# Designing a nanobody against GrlR

A binder for GrlR, a negative regulator from Enterobacterales, faces a problem of mixed chemistry. The site is built mostly from β-strands, where methionine, valine and glycine sit close to arginine, lysine and aspartate. Covering the nonpolar patches means coming near charges that are costly to strip of water.

Target: MKDGIYRVTFDSNQNDYGFGIVTVRNGSINGGDHTCYYQGVFVGDKVDLRVVTYNKNNTSVFGDLDKFNLDLSFREMPGGAVFDGCVSGRSDLKLKGSMHFLDDAV

Starting nanobody: QVQLQESGGGLVQAGGSLRLSCAASGSTVSDDITGWYRQAPGKEREFVAAILDDGNTFYADSVKGRFTISRDNAKNTVYLQMNSLKPEDTAVYYCAVTDYWDYDKYYWGQGTQVTVSS

The predicted pose of the binder on its target:
């Protein structure tokens, strides 16, 4: 993956749609959206992406923080990539999306 | 089973335009990745453009700004509008559909010839 700043869009198989920003640098991918932040490292075309909710609209008094990992596979495209995968340990919870290069990072 | 029918190829003068169509049956193009690929004589098949189920698109650098991929979900059809055509665009153009969740399943059309004369 080319280093830089990317916009990302993604769907789940639960018909949830989202978008965010990530930075790719030296084989790492980090970023977030209005709800979560993401952290991962490329191993070949794969990423184990850590996802952590930082913005809670309906936080239970039990403190259930939504934290999970995605097992993602990436396929490079001119100007970006497509990706697909699932929540680690939950192959029934699938996610797909794309990322598009915006600019170099500083 | 996905079946793809391509149309719109032909002979055109350099600088001209063509619109290719890829009509799909047996799947919805809104749930798949639909792409156009091309193969000139003596060359490997190369990527031209793709449209995703969310409407995001990708283009090969050689066609960016000249070609536009679009989708009509009501007709289950994907289009490739080709403007400012060059002799280098001469090729057989193939439509391909793949499942976003299973990249091993590619479905190809039969191809349509595009010839751009100088």
């Amino acid at each position: 993956m080319k280093d830089g700043i990317y916009r990302v869009t993604f769907d789940s198989n639960q018909n949830d749609y989202g978008f965010g920003i990530v930075t790719v640098r030296n084989g790492s991918i980090n970023g977030g959206d209005h709800t979560c932040y993401y952290q991962g490292v490329f191993v070949g075309d794969k990423v184990d992406l850590r996802v952590v909710t930082y913005n809670k609209n309906n936080t239970s008094v039990f403190g259930d923080l939504d934290k999970f990992n995605l097992d993602l596979s990436f396929r490079e495209m001119p100007g970006g990539a497509v990706f697909d995968g699932c929540v680690s340990g939950r192959s029934d919870l699938k996610l797909k999306g794309s990322m598009h290069f915006l600019d170099d990072a500083v | 089973q996905v079946q793809l029918q391509e149309s719109g190829g032909g002979l055109v003068q350099a600088g001209g335009s063509l619109r290719l169509s890829c009509a799909a049956s047996g799947s919805t193009v809104s749930d798949d990745i639909t792409g156009w690929y091309r193969q000139a004589p003596g060359k490997e098949r190369e990527f031209v453009a793709a449209i995703l189920d969310d409407g995001n698109t990708f283009y090969a650098d050689s066609v960016k700004g000249r070609f536009t991929i679009s989708r009509d979900n009501a007709k289950n059809t994907v289009y490739l509008q080709m403007n400012s055509l060059k002799p280098e665009d001469t090729a057989v153009y193939y439509c391909a559909v793949t499942d976003y969740w299973d990249y091993d399943k590619y479905y190809w059309g039969q191809g349509t010839q595009v010839t751009v004369s100088s």

Numbering runs sequentially along each chain and follows no antibody scheme. Every structure and outcome here comes from a model's prediction, with nothing measured at the bench.

At the start, the binder's framework Phe47 and CDR2 Phe58 rest on target Met77. The rest of CDR2 reaches target Arg7, Thr9, Val82 and Lys96, while CDR3 spans target Arg75, Asp84 and Lys94 through Gly97. Each candidate is built from the current lead, initially this design, and compared with it. Swaps are always in the binder.

Candidate 1. The swaps are Tyr100→Phe and Tyr106→Glu, both in CDR3. Tyr100 lies against target Lys96 and Gly97 and hydrogen-bonds to the Gly97 backbone, while Tyr106 has no lasting contact. The verdict: a better predicted binder, which becomes the current lead. Phe100 gives up the hydrogen bond but adds packing on target Val82 and Asp84, and Glu106 makes no lasting contact here. A ring without the hydroxyl may settle more snugly, though the two swaps cannot be separated.

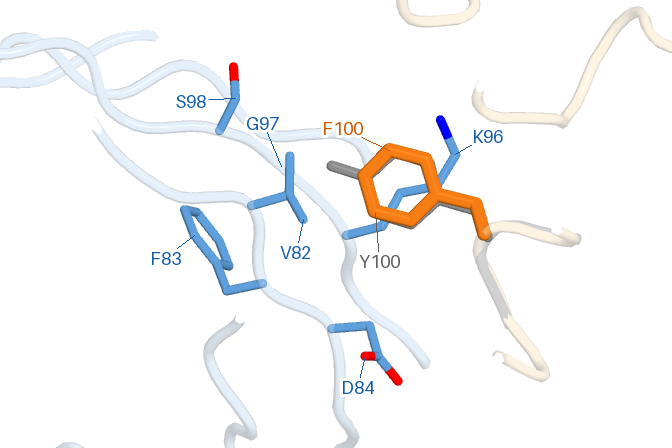
Tyr100→Phe beside target Val82, Asp84, Lys96 and Gly97, with the old side chain gray, the new one orange and target residues blue. Dashes in these pictures mark polar contacts in a single prediction; some don't hold up in repeat predictions, and the text doesn't count them.

Candidate 2. Ile33→Val, Asp54→Phe and Phe100→Thr touch all three CDRs. Ile33 grazes target Val82, Asp54 hydrogen-bonds to target Tyr17, and Phe100 covers target Val82, Asp84, Lys96 and Gly97. Per the model, the trio probably lowers affinity sharply. No reliable pose emerges. Losing the ring at 100 is a plausible cause, but either other swap could contribute.

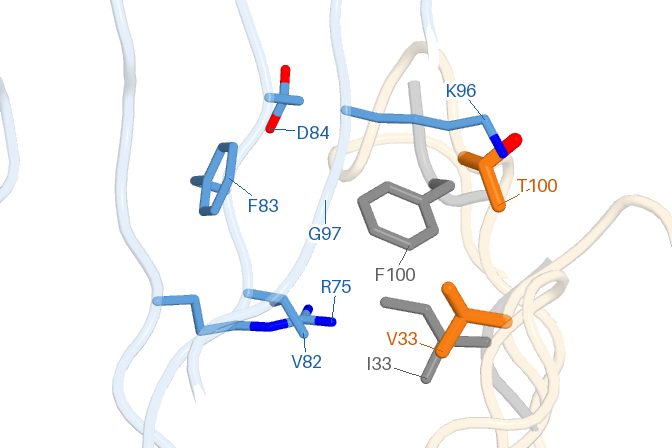
Phe100→Thr and Ile33→Val near target Val82, Asp84, Lys96 and Gly97.

Candidate 3. Asp32→Asn changes a CDR1 residue with no steady contact. Asn56→Ser shortens a CDR2 residue that hydrogen-bonds to target Arg7 and Thr9 and leans on target His100. With both introduced, predicted affinity falls. Ser56 only brushes target Ser98 and His100, and Asn32 stays clear. Serine is probably too short for the amide's hydrogen bonds, and added packing by binder Trp101 and Tyr103 does not make up the loss.

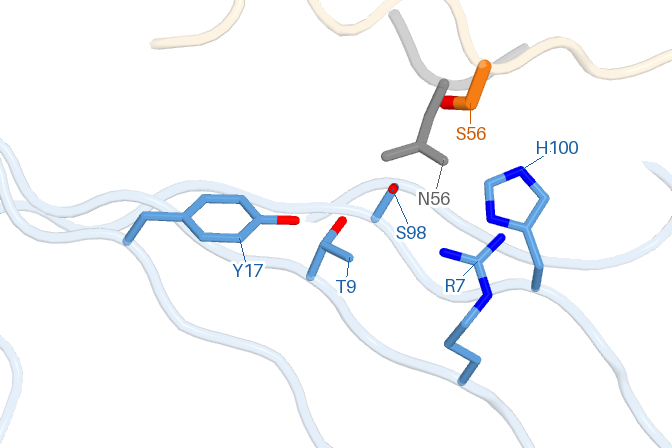
Asn56→Ser near target Arg7, Thr9, Ser98 and His100.

Candidate 4. Phe58→Leu comes with Tyr103→Asn in CDR3. Phe58 spreads over target Met77, Gly80, Ala81, Val82, Ser98 and His100, and Tyr103 rests on target Arg75. This variant is predicted to bind far less tightly than the current lead. The model cannot place it with confidence. Two aromatic faces disappear together, which probably leaves too little surface in contact.

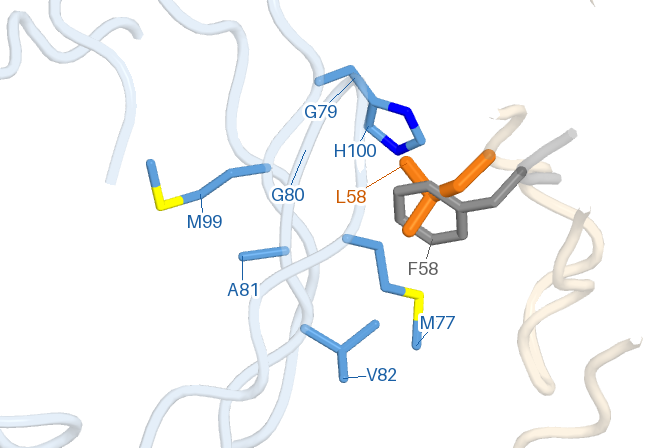
Phe58→Leu among target Met77, Gly80, Val82 and His100.

Candidate 5. Ile33→Val is paired with Leu52→Gln in CDR2. Both original residues meet target Val82, Ile33 only lightly. The result: a much worse predicted binder, with no dependable pose. A polar amide is a poor partner for valine, and trimming Ile33 may loosen the same patch.

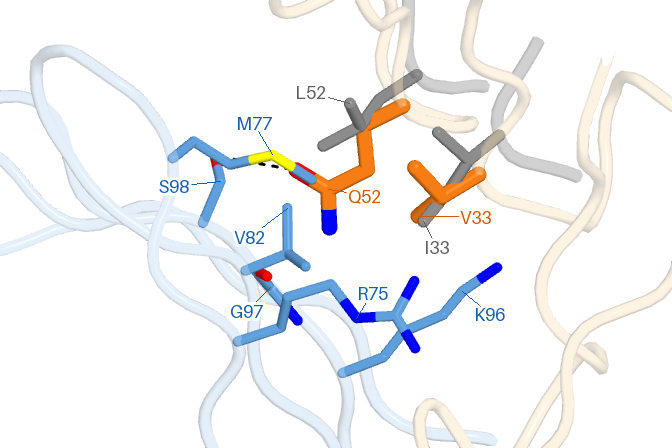
Leu52→Gln and Ile33→Val around target Val82.

Candidate 6. The swaps are Thr34→Val in CDR1 and Tyr103→Arg. Thr34 has no steady contact, and Tyr103 lies against target Arg75. Per the model, the pair probably boosts affinity, and it becomes the current lead. Arg103 still packs on target Arg75 and forms a salt bridge with target Asp45, which may outweigh the repulsion between the arginines. Val34 stays off the target, so any effect it has is presumably indirect.

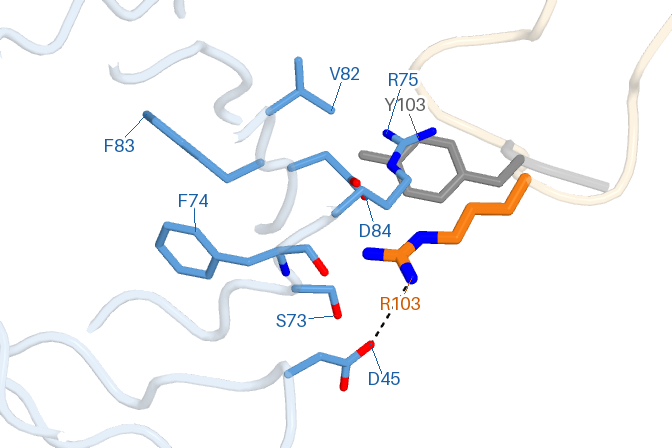
Tyr103→Arg near target Asp45 and Arg75.

Candidate 7. Asp31→Asn in CDR1 accompanies Phe58→His. In the current lead, Asp31 forms a salt bridge with target Lys96, and Phe58 covers target Met77, Gly80, Val82, Ser98 and His100. With these introduced, computed affinity drops steeply, and the pose is uncertain. Histidine keeps a flat ring but is smaller and more polar, so it may suit the methionine and valine poorly. The loss of Asp31's charge could matter too.

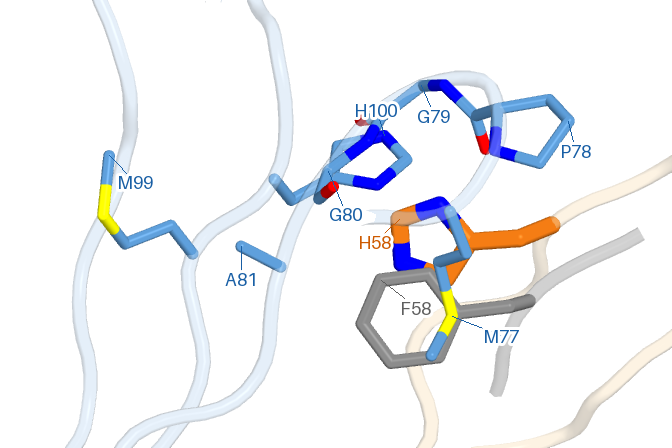
Phe58→His near target Met77, Gly80 and His100.

Candidate 8. Asp54→Glu lengthens a CDR2 residue that now only skims target Thr9 and Tyr17. Thr98→Asn replaces a CDR3 residue grazing target Arg75. The modelled complex is less tight than that of the current lead. Glu54 brushes target Thr9, Asp11, Lys96 and Ser98, Asn98 loses touch, and binder Phe100 gains packing on target Asp84. These small shifts do not clearly explain the decline.

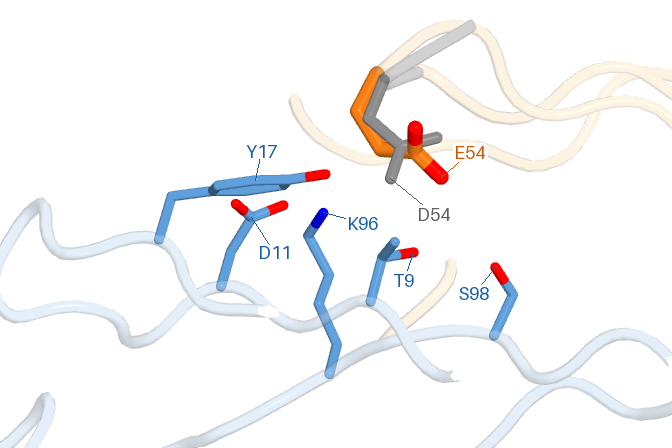
Asp54→Glu near target Thr9, Asp11, Tyr17 and Lys96.

Candidate 9. Ala50→Glu joins Asp54→Glu in CDR2. Ala50 just reaches target Met77, and Asp54 sits lightly by target Thr9 and Tyr17. The verdict: a far worse predicted binder, without a trustworthy pose. Glu54 allowed a pose in candidate 8, so suspicion falls on Glu50, which would put bulk and charge beside the methionine.

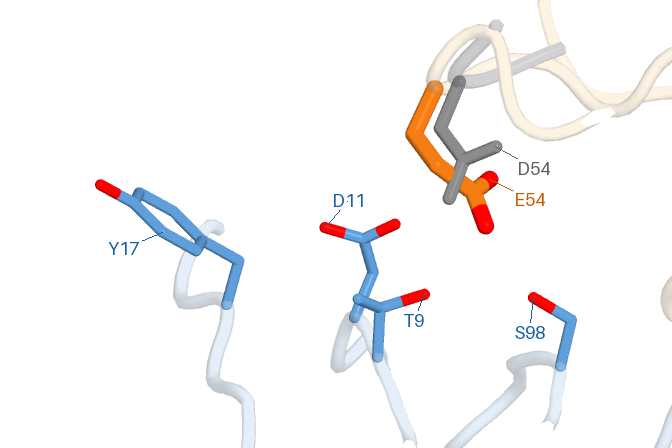
Asp54→Glu near target Thr9, Asp11 and Tyr17.

Candidate 10. Ile33→Val is combined with Phe58→Arg. Ile33 lightly touches target Arg75 and Val82, and Phe58 occupies the patch around target Met77. Per the model, the combination probably lowers affinity greatly, and no convincing complex forms. A flexible cation is an unlikely substitute for a nonpolar ring here. However, Val33 has now appeared in three large losses and cannot be assumed harmless.

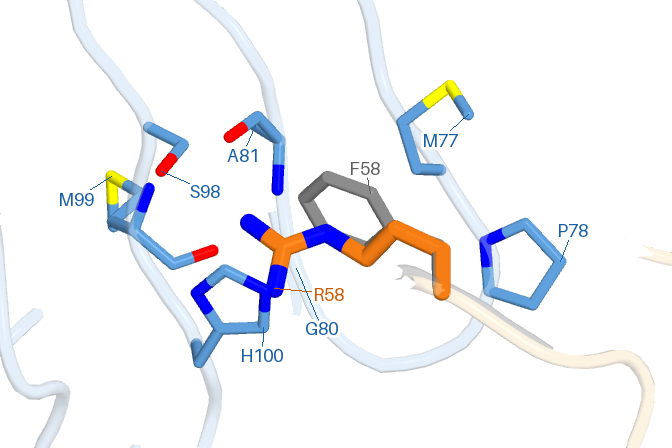
Phe58→Arg, laid onto the earlier design's pose, near target Met77, Gly80 and His100.

Candidate 11. The swaps are Asp31→Ala, Phe58→Asn and Phe100→Val. Asp31 pairs with target Lys96, and Phe58 sits on the target's Met77 patch. Phe100 packs on target Val82 and Lys96 and makes a backbone hydrogen bond with target Arg75. With all three introduced, predicted affinity falls heavily. The model finds no firm placement, plausibly because two rings and a salt bridge go at once.

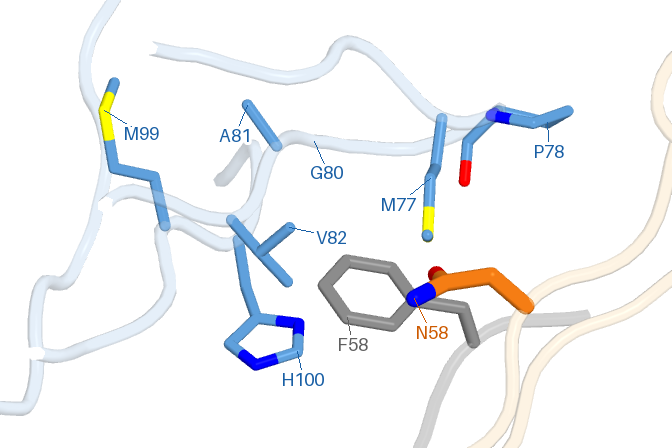
Phe58→Asn near target Met77, Gly80, Val82 and His100.

Candidate 12. Asn56→Asp and Phe58→Asn alter two CDR2 residues that both touch target His100. Asn56 also hydrogen-bonds to target Arg7 and Thr9, and Phe58 covers target Met77 and Val82. The variant is expected to bind much less tightly than the current lead. Its pose is unresolved. Aspartate could in principle pair with target Arg7, but any such benefit seems too small to replace the ring's packing.

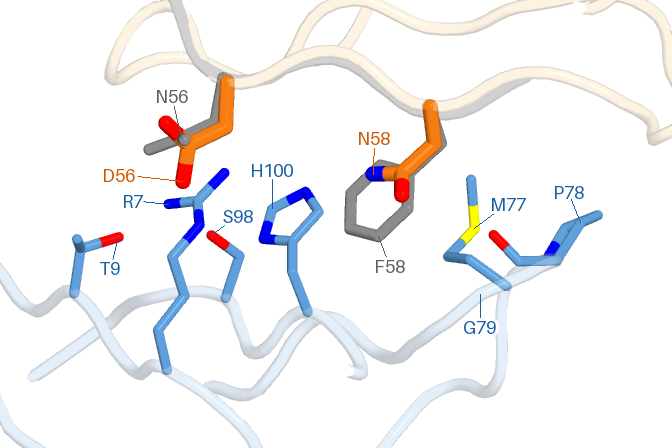
Phe58→Asn and Asn56→Asp, laid onto the earlier design's pose, near target Arg7, Thr9, Met77 and His100.

Candidate 13. Thr98→Ile, Arg103→Leu and Asp104→Ser all lie in CDR3. Thr98 grazes target Arg75, Arg103 packs on it while bridging to target Asp45, and Asp104 has no steady contact. The result: a better predicted binder, which becomes the current lead. Ile98 packs on target Arg75, while Leu103 lies on target Val82, Phe83 and Asp84 and makes backbone hydrogen bonds with target Arg75 and Asp84. Ser104 stays clear, and binder Trp101 gains target Asp11, Ser12 and Asn13. Closer packing and relief from like-charge repulsion may outweigh the lost salt bridge and a few other contacts, including binder Asp31 on target Lys96. No single swap can take the credit.

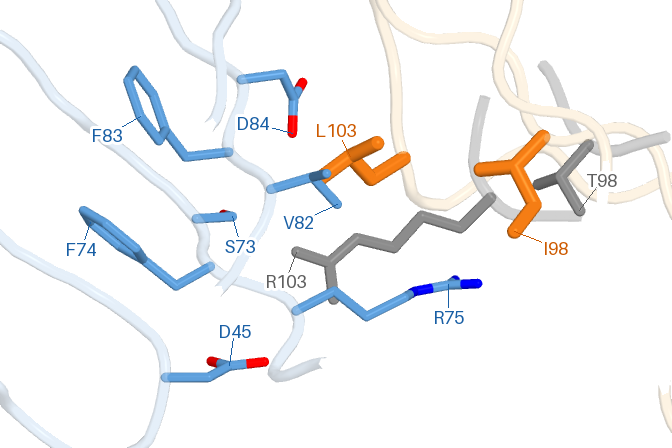
Arg103→Leu and Thr98→Ile near target Asp45, Arg75, Val82, Phe83 and Asp84.

Candidate 14. Ala50→Ser and Phe58→Leu come with Asp102→Asn in CDR3. Ala50 skims target Met77, Phe58 covers target Met77, Gly80 and His100, and Asp102 sits near the like-charged target Asp84. Per the model, the set probably lowers affinity sharply. Ser50 and Asn102 only graze the same neighbors, Leu58 keeps only target Met77, and binder Asn56 slips off target His100. Leucine apparently cannot span the patch as a ring does, and removing the repulsion at 102 brings no rescue.

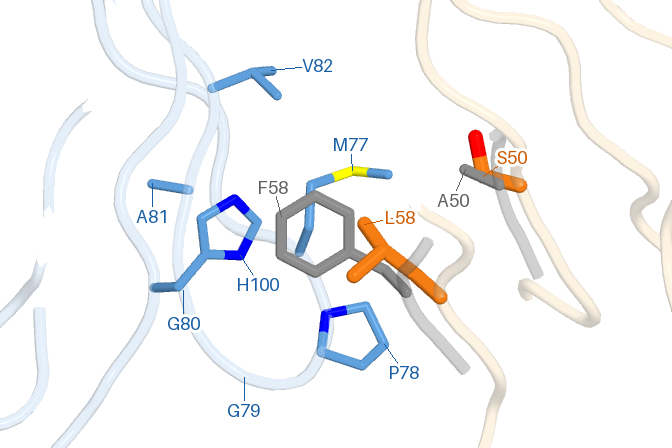
Phe58→Leu and Ala50→Ser near target Met77, Gly80 and His100.

Candidate 15. Trp101→Gly is paired with Asp102→Ser. Trp101 packs against target Asp11 through Asn13 and Lys94 through Lys96, while Asp102 lies near target Asp84. With both introduced, modelled affinity falls a long way. Each new residue merely brushes target Asp84. Losing the broad indole surface is the likely cause, and glycine may also loosen the loop.

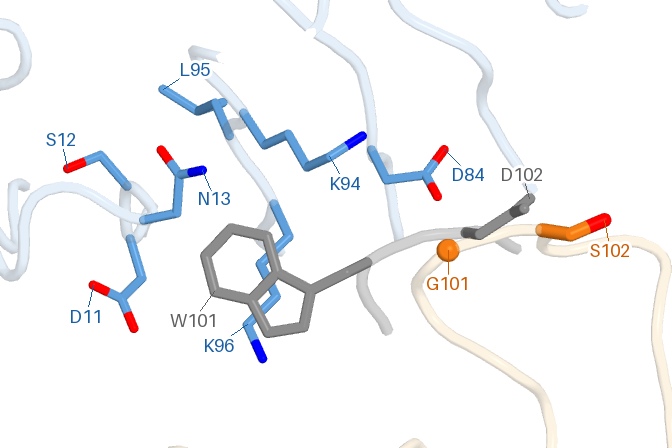
Trp101→Gly and Asp102→Ser near target Asp11, Asn13, Asp84, Lys94 and Lys96.

Candidate 16. Phe100→Trp and Leu103→Tyr enlarge two CDR3 residues. Phe100 rests on target Val82, Lys96 and Gly97, and Leu103 lies along target Val82 through Asp84, with backbone hydrogen bonds to target Arg75 and Asp84. The predicted complex is far less tight than that of the current lead. Trp100 keeps the same partners. Tyr103 packs on target Arg75 and Val82 and hydrogen-bonds to target Asp84, but the backbone bonds vanish. Binder Ile33, Ile98 and Trp101 each lose packing, although CDR2 gains hydrogen bonds. Tyr103 was tolerated in earlier leads, so the combined bulk may be displacing this more closely fitted loop.

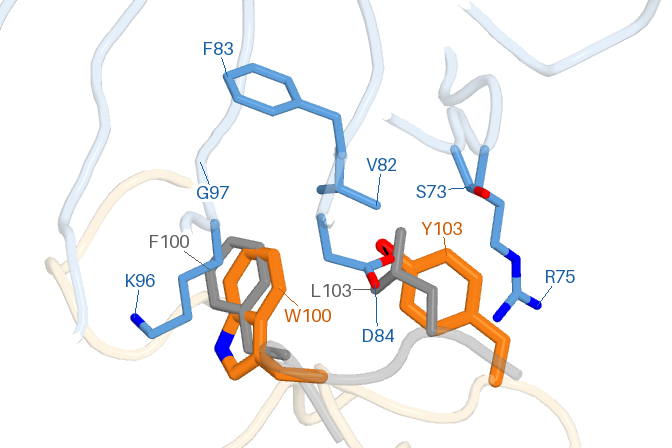
Phe100→Trp and Leu103→Tyr near target Arg75, Val82, Asp84 and Lys96.

The best design overall is candidate 13, predicted to bind far better than the start and modelled with a confident interface. It carries Thr34→Val, Thr98→Ile, Tyr100→Phe, Tyr103→Leu, Asp104→Ser and Tyr106→Glu. Glu106, initially out of contact, now forms a salt bridge with target Arg75.

Final nanobody: QVQLQESGGGLVQAGGSLRLSCAASGSTVSDDIVGWYRQAPGKEREFVAAILDDGNTFYADSVKGRFTISRDNAKNTVYLQMNSLKPEDTAVYYCAVIDFWDLSKEYWGQGTQVTVSS

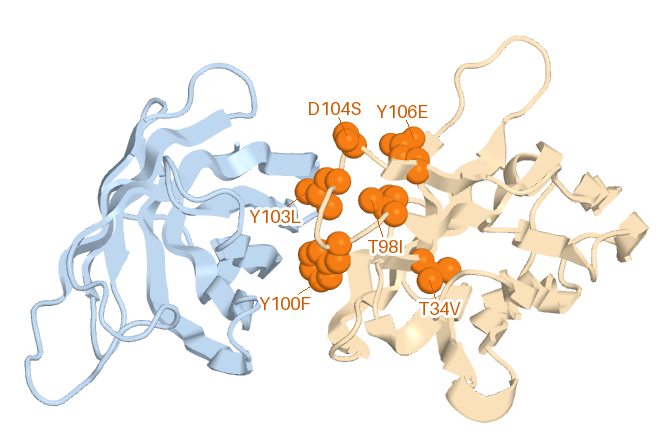
The final complex, with the target pale blue, the binder pale orange and side chains that differ from the start shown as orange spheres.

For this target, the predictions favor a nonpolar center with charged partners around it. In the binder, keep Phe58 and Phe47 over target Met77, Leu52 and Ile33 against target Val82, and Phe100 across target Val82, Lys96 and Gly97. Trp101 supplies a broad ring by target Lys94 through Lys96. Leu103 and Ile98 provide aliphatic packing near target Val82 and Arg75, respectively. Around these, the models favor Asn56 by target His100, and acids at 53 and 106 facing target Lys96 and Arg75.

The predictions argue against replacing Phe58, since every candidate that does so fares far worse. They also disfavor shrinking 100 or 101, enlarging 100 and 103 together, and placing polar or charged groups at 50 or 52. Because the swaps always come in groups, each preference remains an inference.